User: The target is a HEAT repeat domain-containing protein from Bacillota.

Target sequence: MNDQKEIEKIKKLTEKKKTAPIIKMMGKADSDVLVVALDALGKIGDEDSFNMITHYLEHEDAKVRVAACKAALVIDTEYMKTRVRHQLMVETDPEAKKQMQEAMNSSKETRV

Starting nanobody, numbered sequentially along the chain: QVQLQESGGGLVQAGGSLRLSCTTSGFTSKFFLLSWFRQAPGEEREFVGAILWLDGFSYYADSVKGRFTISRDNAKNTFYLQMNSLKTEDTAVYYCAAAPAWKAKTNSPDGLEYWGQGTQVTVSS

Backbone model:
Amino acid sequence: MNDQKEIEKIKKLTEKKKTAPIIKMMGKADSDVLVVALDALGKIGDEDSFNMITHYLEHEDAKVRVAACKAALVIDTEYMKTRVRHQLMVETDPEAKKQMQEAMNSSKETRV
Amino acid sequence: QVQLQESGGGLVQAGGSLRLSCTTSGFTSKFFLLSWFRQAPGEEREFVGAILWLDGFSYYADSVKGRFTISRDNAKNTFYLQMNSLKTEDTAVYYCAAAPAWKAKTNSPDGLEYWGQGTQVTVSS
Repeated sequence: MNDQKEIEKIKKLTEKKKTAPIIKMMGKADSDVLVVALDALGKIGDEDSFNMITHYLEHEDAKVRVAACKAALVIDTEYMKTRVRHQLMVETDPEAKKQMQEAMNSSKETRV
Repeated sequence: QVQLQESGGGLVQAGGSLRLSCTTSGFTSKFFLLSWFRQAPGEEREFVGAILWLDGFSYYADSVKGRFTISRDNAKNTFYLQMNSLKTEDTAVYYCAAAPAWKAKTNSPDGLEYWGQGTQVTVSS
């Protein structure tokens, strides 16, 4: 009936790796639901998830851009690393830029 | 079906320049990583550089930074390797390669699905 119901549904769909229903929900979702959906897509990591995360990297809400960057780093491909680096360079929201940098730093340390 | 074809190889004097082309076809999306590799006699294929087809960002191996540039021409479905300040160590067969970006986890040859036939570049002193 509201964000909590949508969030719970996304979590169940993530467990079943059902990418298409999550993407359908994102078309009408507010930013709080989008953050949860993007996290889910990063965990699933299939081609449709990859493509959708790419589109949300330039979202109008900075909190959604941060979530998209974090999801992109979970997928951990050369393309996603390059796209996140680009988003970090052009990011104008100071808190979002800080969070993106922190996520990038954690990803590099995990890689060695 | 994805196809790649290199052209522009040849003989060039050290200090000279050469531009390689890779004509592409059969891509079903703009989400491909496009790469150049090279193989010197007796060596393994080594990464030279890559470009993201969608946004045009490029990056390079340390050995060629500042001398080589990758670019693209979307209208011609072609990407290029501009090689400047060539050295005899740059002598190799040069390959263009591609993979769906969502699968390309490394800059090693194992990360690329599609390969051209190669074009010889020979740098003489």

Expert: All structures and binding effects here are computed predictions, not experimental measurements.

User: Is L33T with F57S likely to harm the nanobody's binding?

Expert: Yes, likely very harmful. In the parent, Phe57 in CDR2 rests against target Thr82 and His86, while Leu33 in CDR1 has no steady target contact. The variant cannot be placed confidently on the target. Losing the aromatic ring is a plausible cause, but Thr33 may contribute.

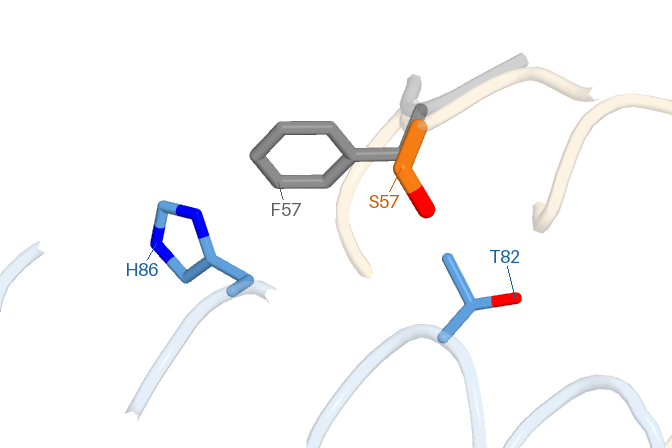
F57S overlaid on the parent's pose near target Thr82 and His86, with the old side chain gray, the new one orange and target residues blue. Each close-up shows one of several predicted models, with close polar atoms joined by dashes; the description keeps to bonds found in a majority of the models.

User: Can a variant with L54S and F57Y out-bind the parent?

Expert: No, it is predicted to tie, so the parent stays. Binder position 54 makes no steady contact as leucine or serine. Tyr57 keeps the contact with target His86 and lies against Tyr79 and Arg83 instead of Thr82, suggesting that either aromatic ring suits this patch.

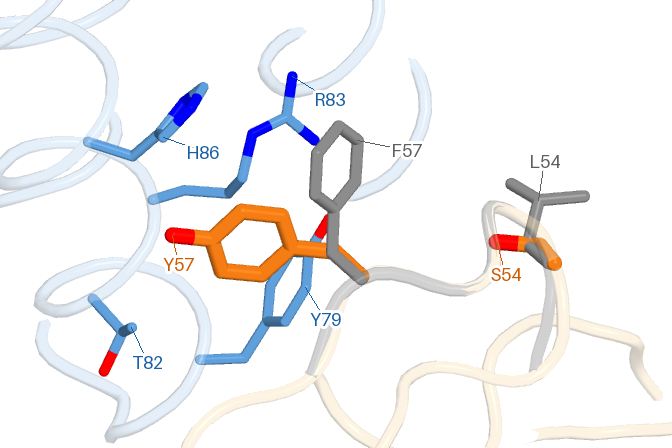
F57Y and L54S near target Tyr79, Thr82, Arg83 and His86, with the parent overlaid on the new pose.

User: Does Y59R with W102F weaken the interaction?

Expert: Yes, the modelled interaction weakens. The parent's Trp102 in CDR3 lies against target Glu47 and Phe50, and its Tyr59 grazes target Glu78 and Thr82. The variant has no reliable pose. A smaller ring may cover its patch less well, though the new arginine could also be responsible.

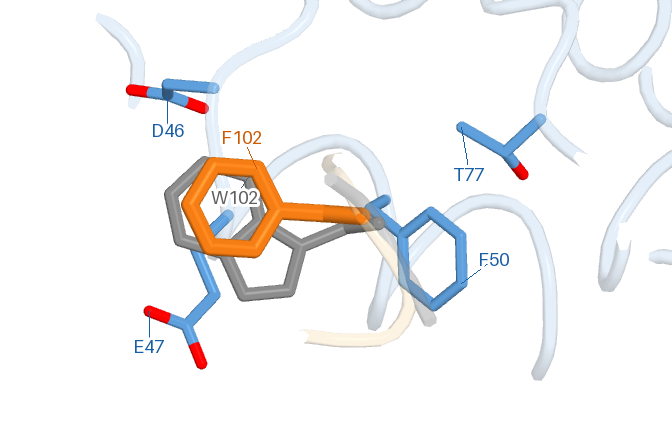
W102F beside target Asp46, Glu47, Phe50 and Thr77.

User: Is F31L likely to be harmful to binding?

Expert: No, likely beneficial, and it is carried forward. Phe31 in CDR1 touches target Asn51, whereas Leu31 also reaches Glu47 and Phe50. Binder Trp102 gains contact with target Asp46 too. The branched side chain seems to fit this helix better than the flat ring.

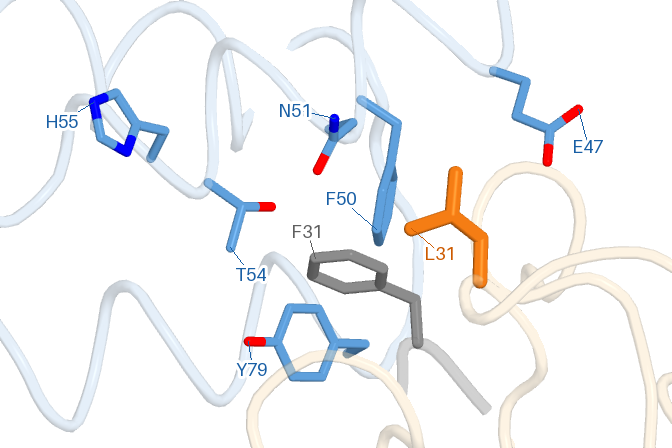
F31L among target residues including Glu47, Phe50 and Asn51.

User: Can adding A104Q and N107K beat this new parent?

Expert: Yes, it is predicted to, and both mutations are kept. Binder residue 104 retains its backbone-to-backbone hydrogen bond with target Glu78, and Lys107 leans on that glutamate as Asn107 did. Binder Trp102 loses target Asp46. These contacts do not explain the gain, though lysine's positive charge may complement Glu78.

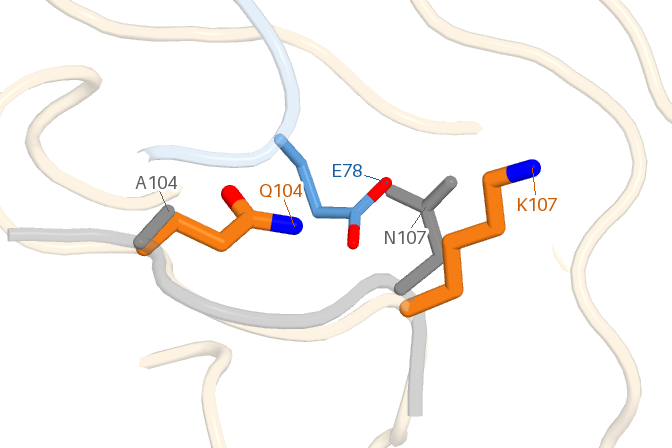
A104Q and N107K beside target Glu78.

User: Does D55S with Y59R weaken the interaction?

Expert: Yes, predicted binding weakens greatly. The parent's Asp55 in CDR2 forms a salt bridge with target Arg83 and a hydrogen bond to Tyr79, while its Tyr59 now sits against target Tyr79 and Thr82. No trustworthy pose emerges for the variant. Serine cannot supply the charge pairing, and arginine may be a poor substitute for the ring.

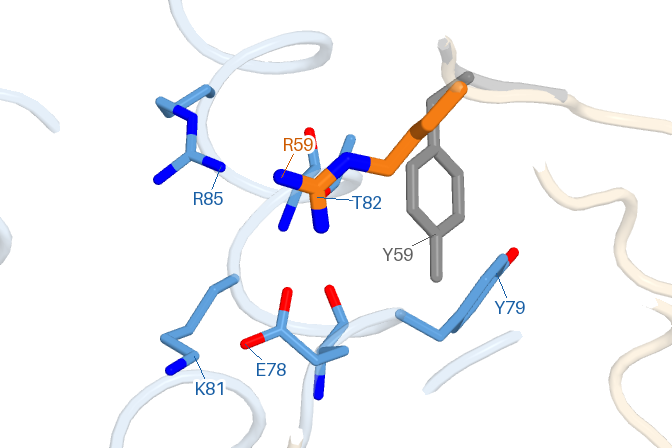
Y59R overlaid on the parent's pose near target Glu78, Tyr79, Lys81, Thr82 and Arg85.

User: Are Q104S and K107Q together likely to hurt binding?

Expert: Yes, likely harmful. Both positions keep their contacts with target Glu78, and Ser104 adds a hydrogen bond to the backbone of target Tyr79. Binder Leu52 and Ala101 gain contacts, but CDR1 loosens: Ser29 loses its hydrogen bond to target Glu47, and Leu31 leaves Glu47 and Phe50. That, or the lost positive charge, may outweigh the gains.

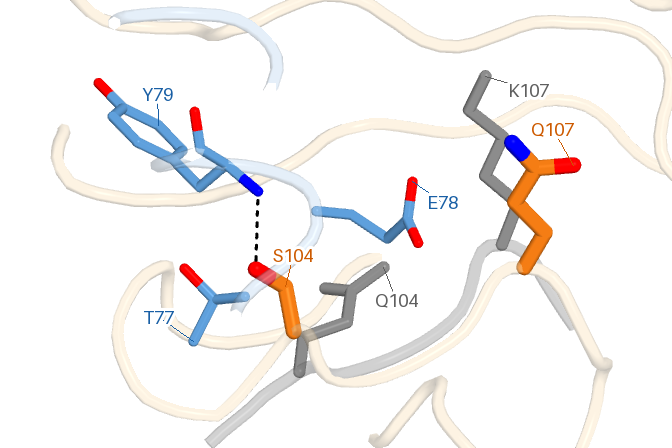
Q104S and K107Q near target Thr77, Glu78 and Tyr79.

User: Can the T106R variant out-bind the parent?

Expert: No, it is expected to fall short. Thr106 in CDR3 only brushes target Glu78, and arginine does the same, forming no salt bridge. A positive charge near an acidic residue is apparently not enough.

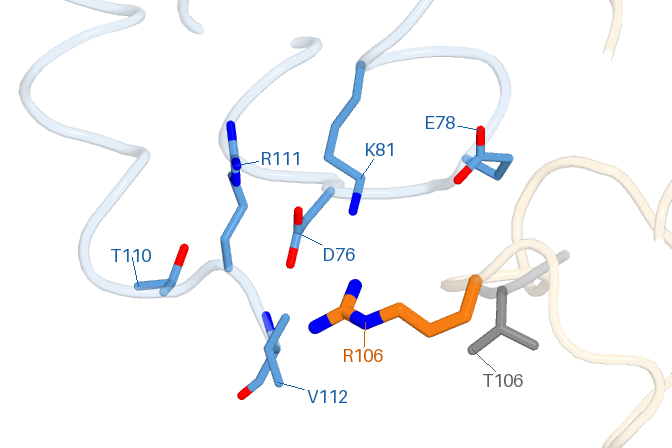
T106R with nearby target residues including Asp76, Glu78 and Lys81.

User: Does T106G weaken the interaction?

Expert: Yes, the computed interaction weakens. Contact with target Glu78 stays marginal, so it offers no explanation. Since both a longer side chain and none at all fare worse, threonine may help shape the binder's loop.

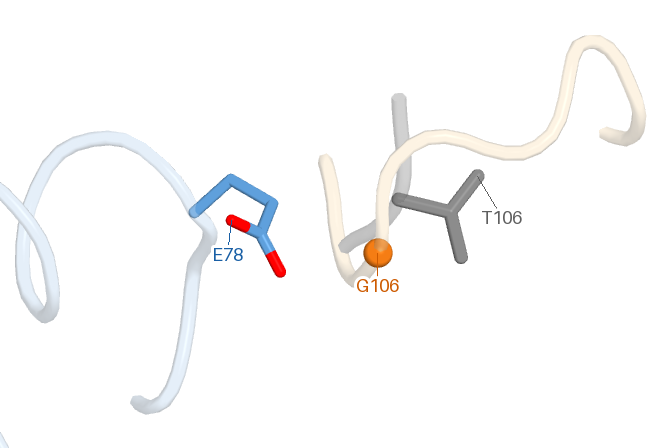
T106G beside target Glu78.

User: Is D55E likely to be harmful?

Expert: Yes, likely very harmful. Like aspartate, Glu55 hydrogen-bonds to target Tyr79 and pairs with Arg83. Binder Leu52, Tyr59 and Ala101 even gain contacts, but Ser29 and Leu31 lose target Glu47, and Phe57 loses target Tyr79. The extra methylene may preserve the salt bridge at the cost of shifting the binder.

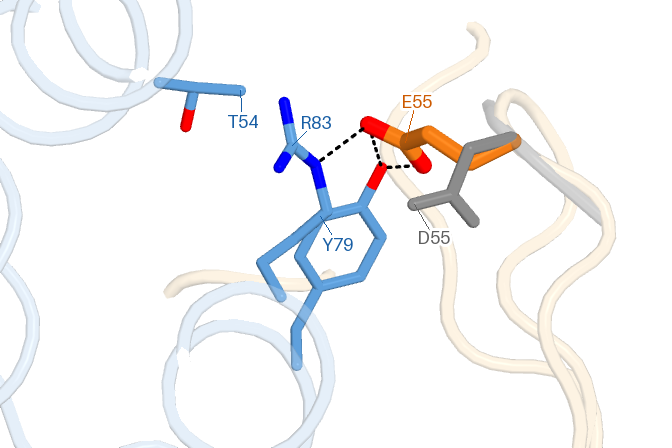
D55E near target Thr54, Tyr79 and Arg83, with the parent overlaid on the new pose.

User: Can L54F with F57T bind better than the parent?

Expert: No, it falls far short in the predictions. The parent's Phe57 spans target Tyr79, Thr82, Arg83 and His86, but Thr57 reaches only Tyr79 and Thr82. Binder residue 54 stays peripheral, skimming target His55. Reduced coverage of the helix seems the likelier cause, although this trial does not isolate it.

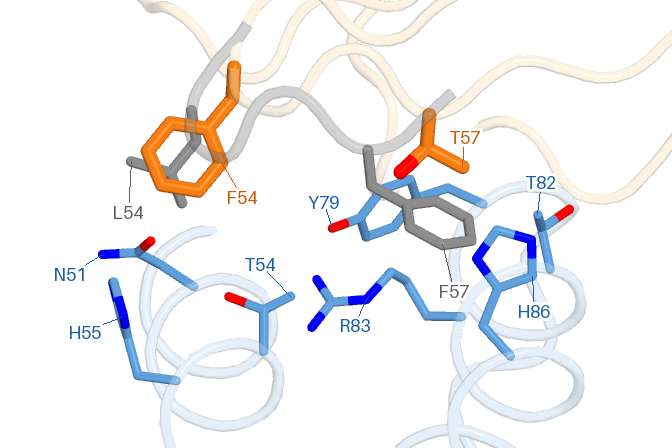
F57T and L54F with target residues including His55, Tyr79, Thr82, Arg83 and His86.

User: Do F57N and Y59W weaken the interaction?

Expert: Yes, the modelled interaction is much weaker. Asn57 trades the ring's broad contact for a glancing touch on target Tyr79 and Arg83. Trp59 meets target Glu78 and Tyr79, where tyrosine met Tyr79 and Thr82. A larger ring at 59 apparently cannot replace the one at 57, and may carry its own cost.

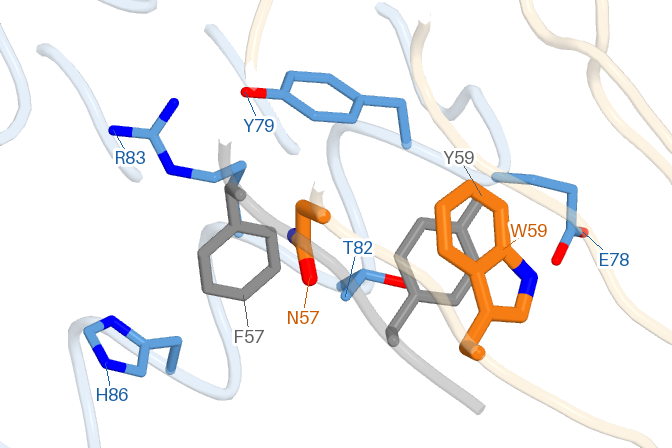
F57N and Y59W near target Glu78, Tyr79, Thr82, Arg83 and His86.

User: Is L52D with A101S likely to harm binding?

Expert: Yes, likely severely. In the parent, Leu52 in CDR2 contacts target Tyr79, and Ala101 in CDR3 contacts target Phe50. The variant's placement is uncertain. Polar groups, especially charged aspartate, probably pay a price for shedding water against these aromatic rings.

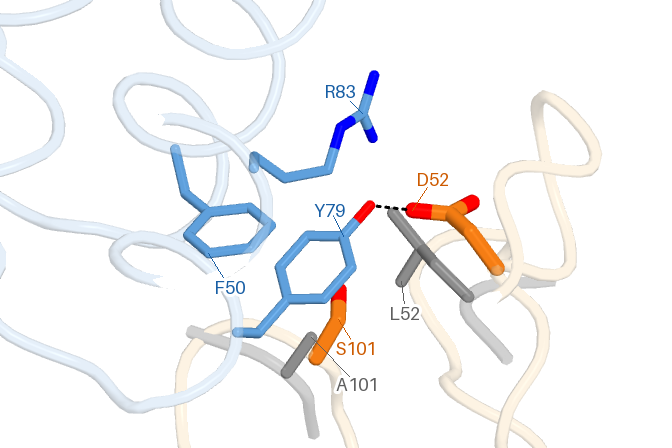
L52D and A101S near target Phe50, Tyr79 and Arg83.

User: Can a variant carrying L52F and K105E out-bind the parent?

Expert: No, its predicted binding is far poorer. Lys105 in CDR3 hydrogen-bonds to the backbone of target Ile75 and touches Thr77, while Glu105 holds no lasting contact. Glutamate cannot donate that bond and may be repelled by target Asp76 and Glu78. Phe52 keeps target Tyr79 and adds Phe50, but binder Leu31 loses Phe50, so either mutation could be costly.

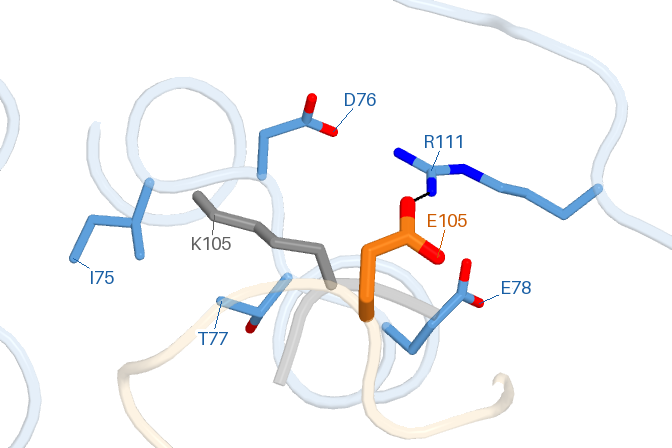
K105E near target Ile75, Asp76, Thr77, Glu78 and Arg111.

User: Does A101L weaken the interaction?

Expert: Yes, it is predicted to weaken sharply. The methyl group of binder Ala101 sits against target Phe50, and with leucine no convincing bound arrangement emerges. There is probably too little room for a larger side chain.

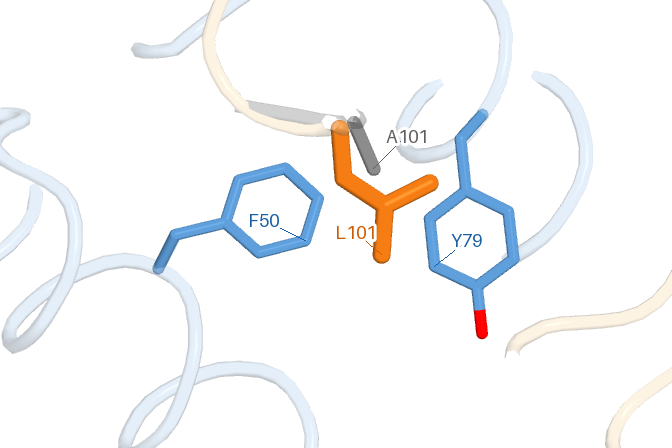
A101L beside target Phe50 and Tyr79.

User: Are D110S and G111S likely to be harmful?

Expert: No, likely beneficial, and both join the parent. Neither CDR3 position has steady target contact before or after. Elsewhere, binder Leu33 gains target Tyr79, and binder Tyr59 leaves Tyr79 to touch and hydrogen-bond with Glu78. The effect appears indirect, perhaps through loop shape or the removal of negative charge from a binder facing several acidic residues.

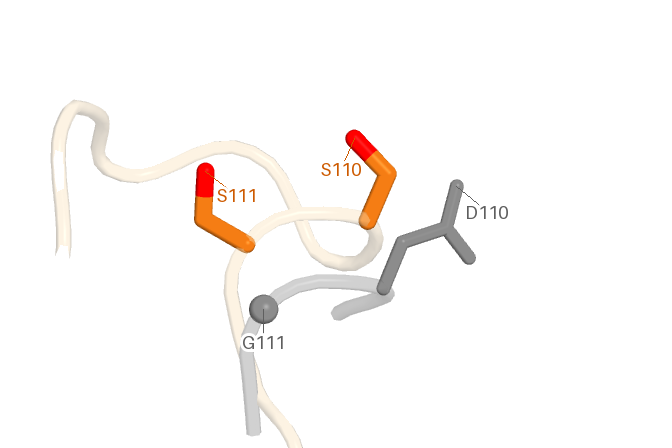
D110S and G111S, with no target residue close enough to be drawn.

User: Can Y59N with Q104Y out-bind that parent?

Expert: No, it is expected to fall well short. Asn59 loses tyrosine's hydrogen bond and packing with target Glu78 and scarcely reaches Thr82. Tyr104 keeps the backbone bond to Glu78 and adds packing there, while binder Leu33 loses target Tyr79. The shortened reach at 59 is the more obvious suspect, though Tyr104 is not tested alone.

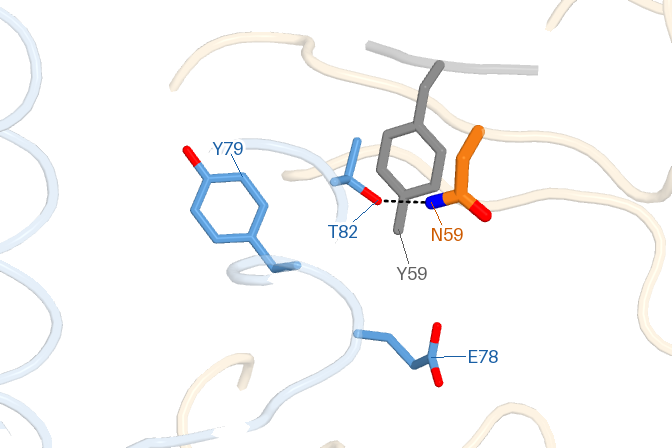
Y59N near target Glu78, Tyr79 and Thr82.

User: Does L33I weaken the interaction?

Expert: Yes, computed binding drops greatly. Ile33 keeps leucine's contact with target Tyr79 and adds Glu78, and CDR2 gains contacts too. However, binder Ser29 loses its hydrogen bond to target Glu47, and Leu31 loses target Glu47 and Asn51. Branching closer to the backbone may pull CDR1 out of position.

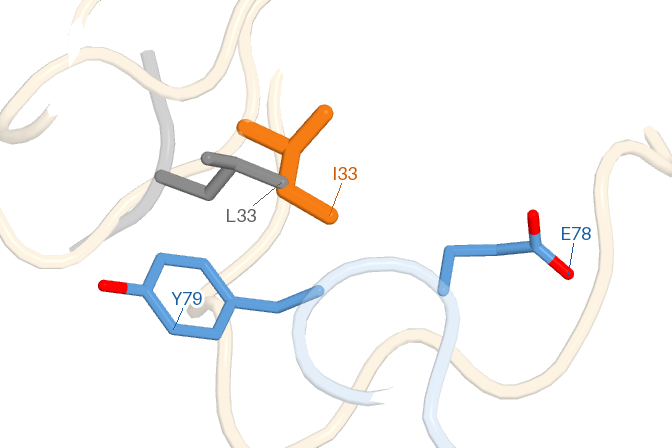
L33I beside target Glu78 and Tyr79.

User: Which design is best overall?

Expert: The one carrying F31L, A104Q, N107K, D110S and G111S. It is predicted to bind far better than the starting nanobody, with moderate confidence in the modelled interface.

Final sequence: QVQLQESGGGLVQAGGSLRLSCTTSGFTSKLFLLSWFRQAPGEEREFVGAILWLDGFSYYADSVKGRFTISRDNAKNTFYLQMNSLKTEDTAVYYCAAAPAWKQKTKSPSSLEYWGQGTQVTVSS

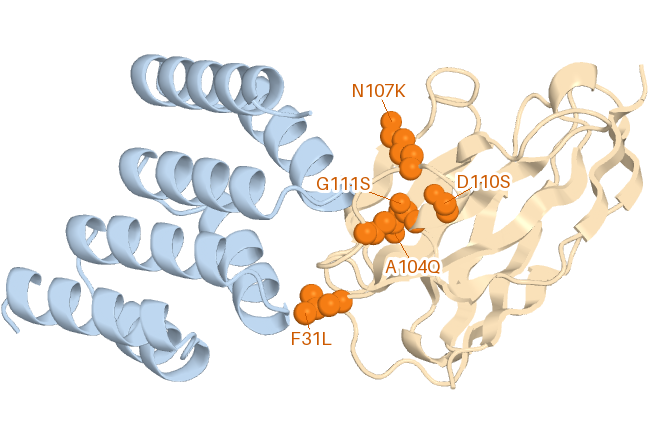
The final complex, with the target pale blue, the binder pale orange and side chains that differ from the start as orange spheres.

User: What does this target want from a binder?

Expert: The predictions favor a binder that holds two helical patches at once. Around target Glu47, Phe50 and Asn51, they favor leucine at binder position 31, a small alanine at 101, a broad tryptophan at 102 and a hydrogen bond from Ser29.

Along target Glu78 to His86, they favor leucines at binder positions 33 and 52 against Tyr79, a short aspartate at 55 for Arg83, phenylalanine or tyrosine at 57, and tyrosine at 59. In CDR3, they favor Lys105 for the backbone of target Ile75, and Gln104 with Lys107 beside target Glu78. Thr106 and the serine pair at 110 and 111 seem to help indirectly. Preferences drawn from paired mutations are less certain.

The predictions disfavor bulk at 101, small polar replacements for the rings at 57 and 59, and acidic residues at 52 or 105. Even conservative changes such as D55E and L33I fare badly, apparently because they gain contacts on one patch while loosening CDR1 from the other.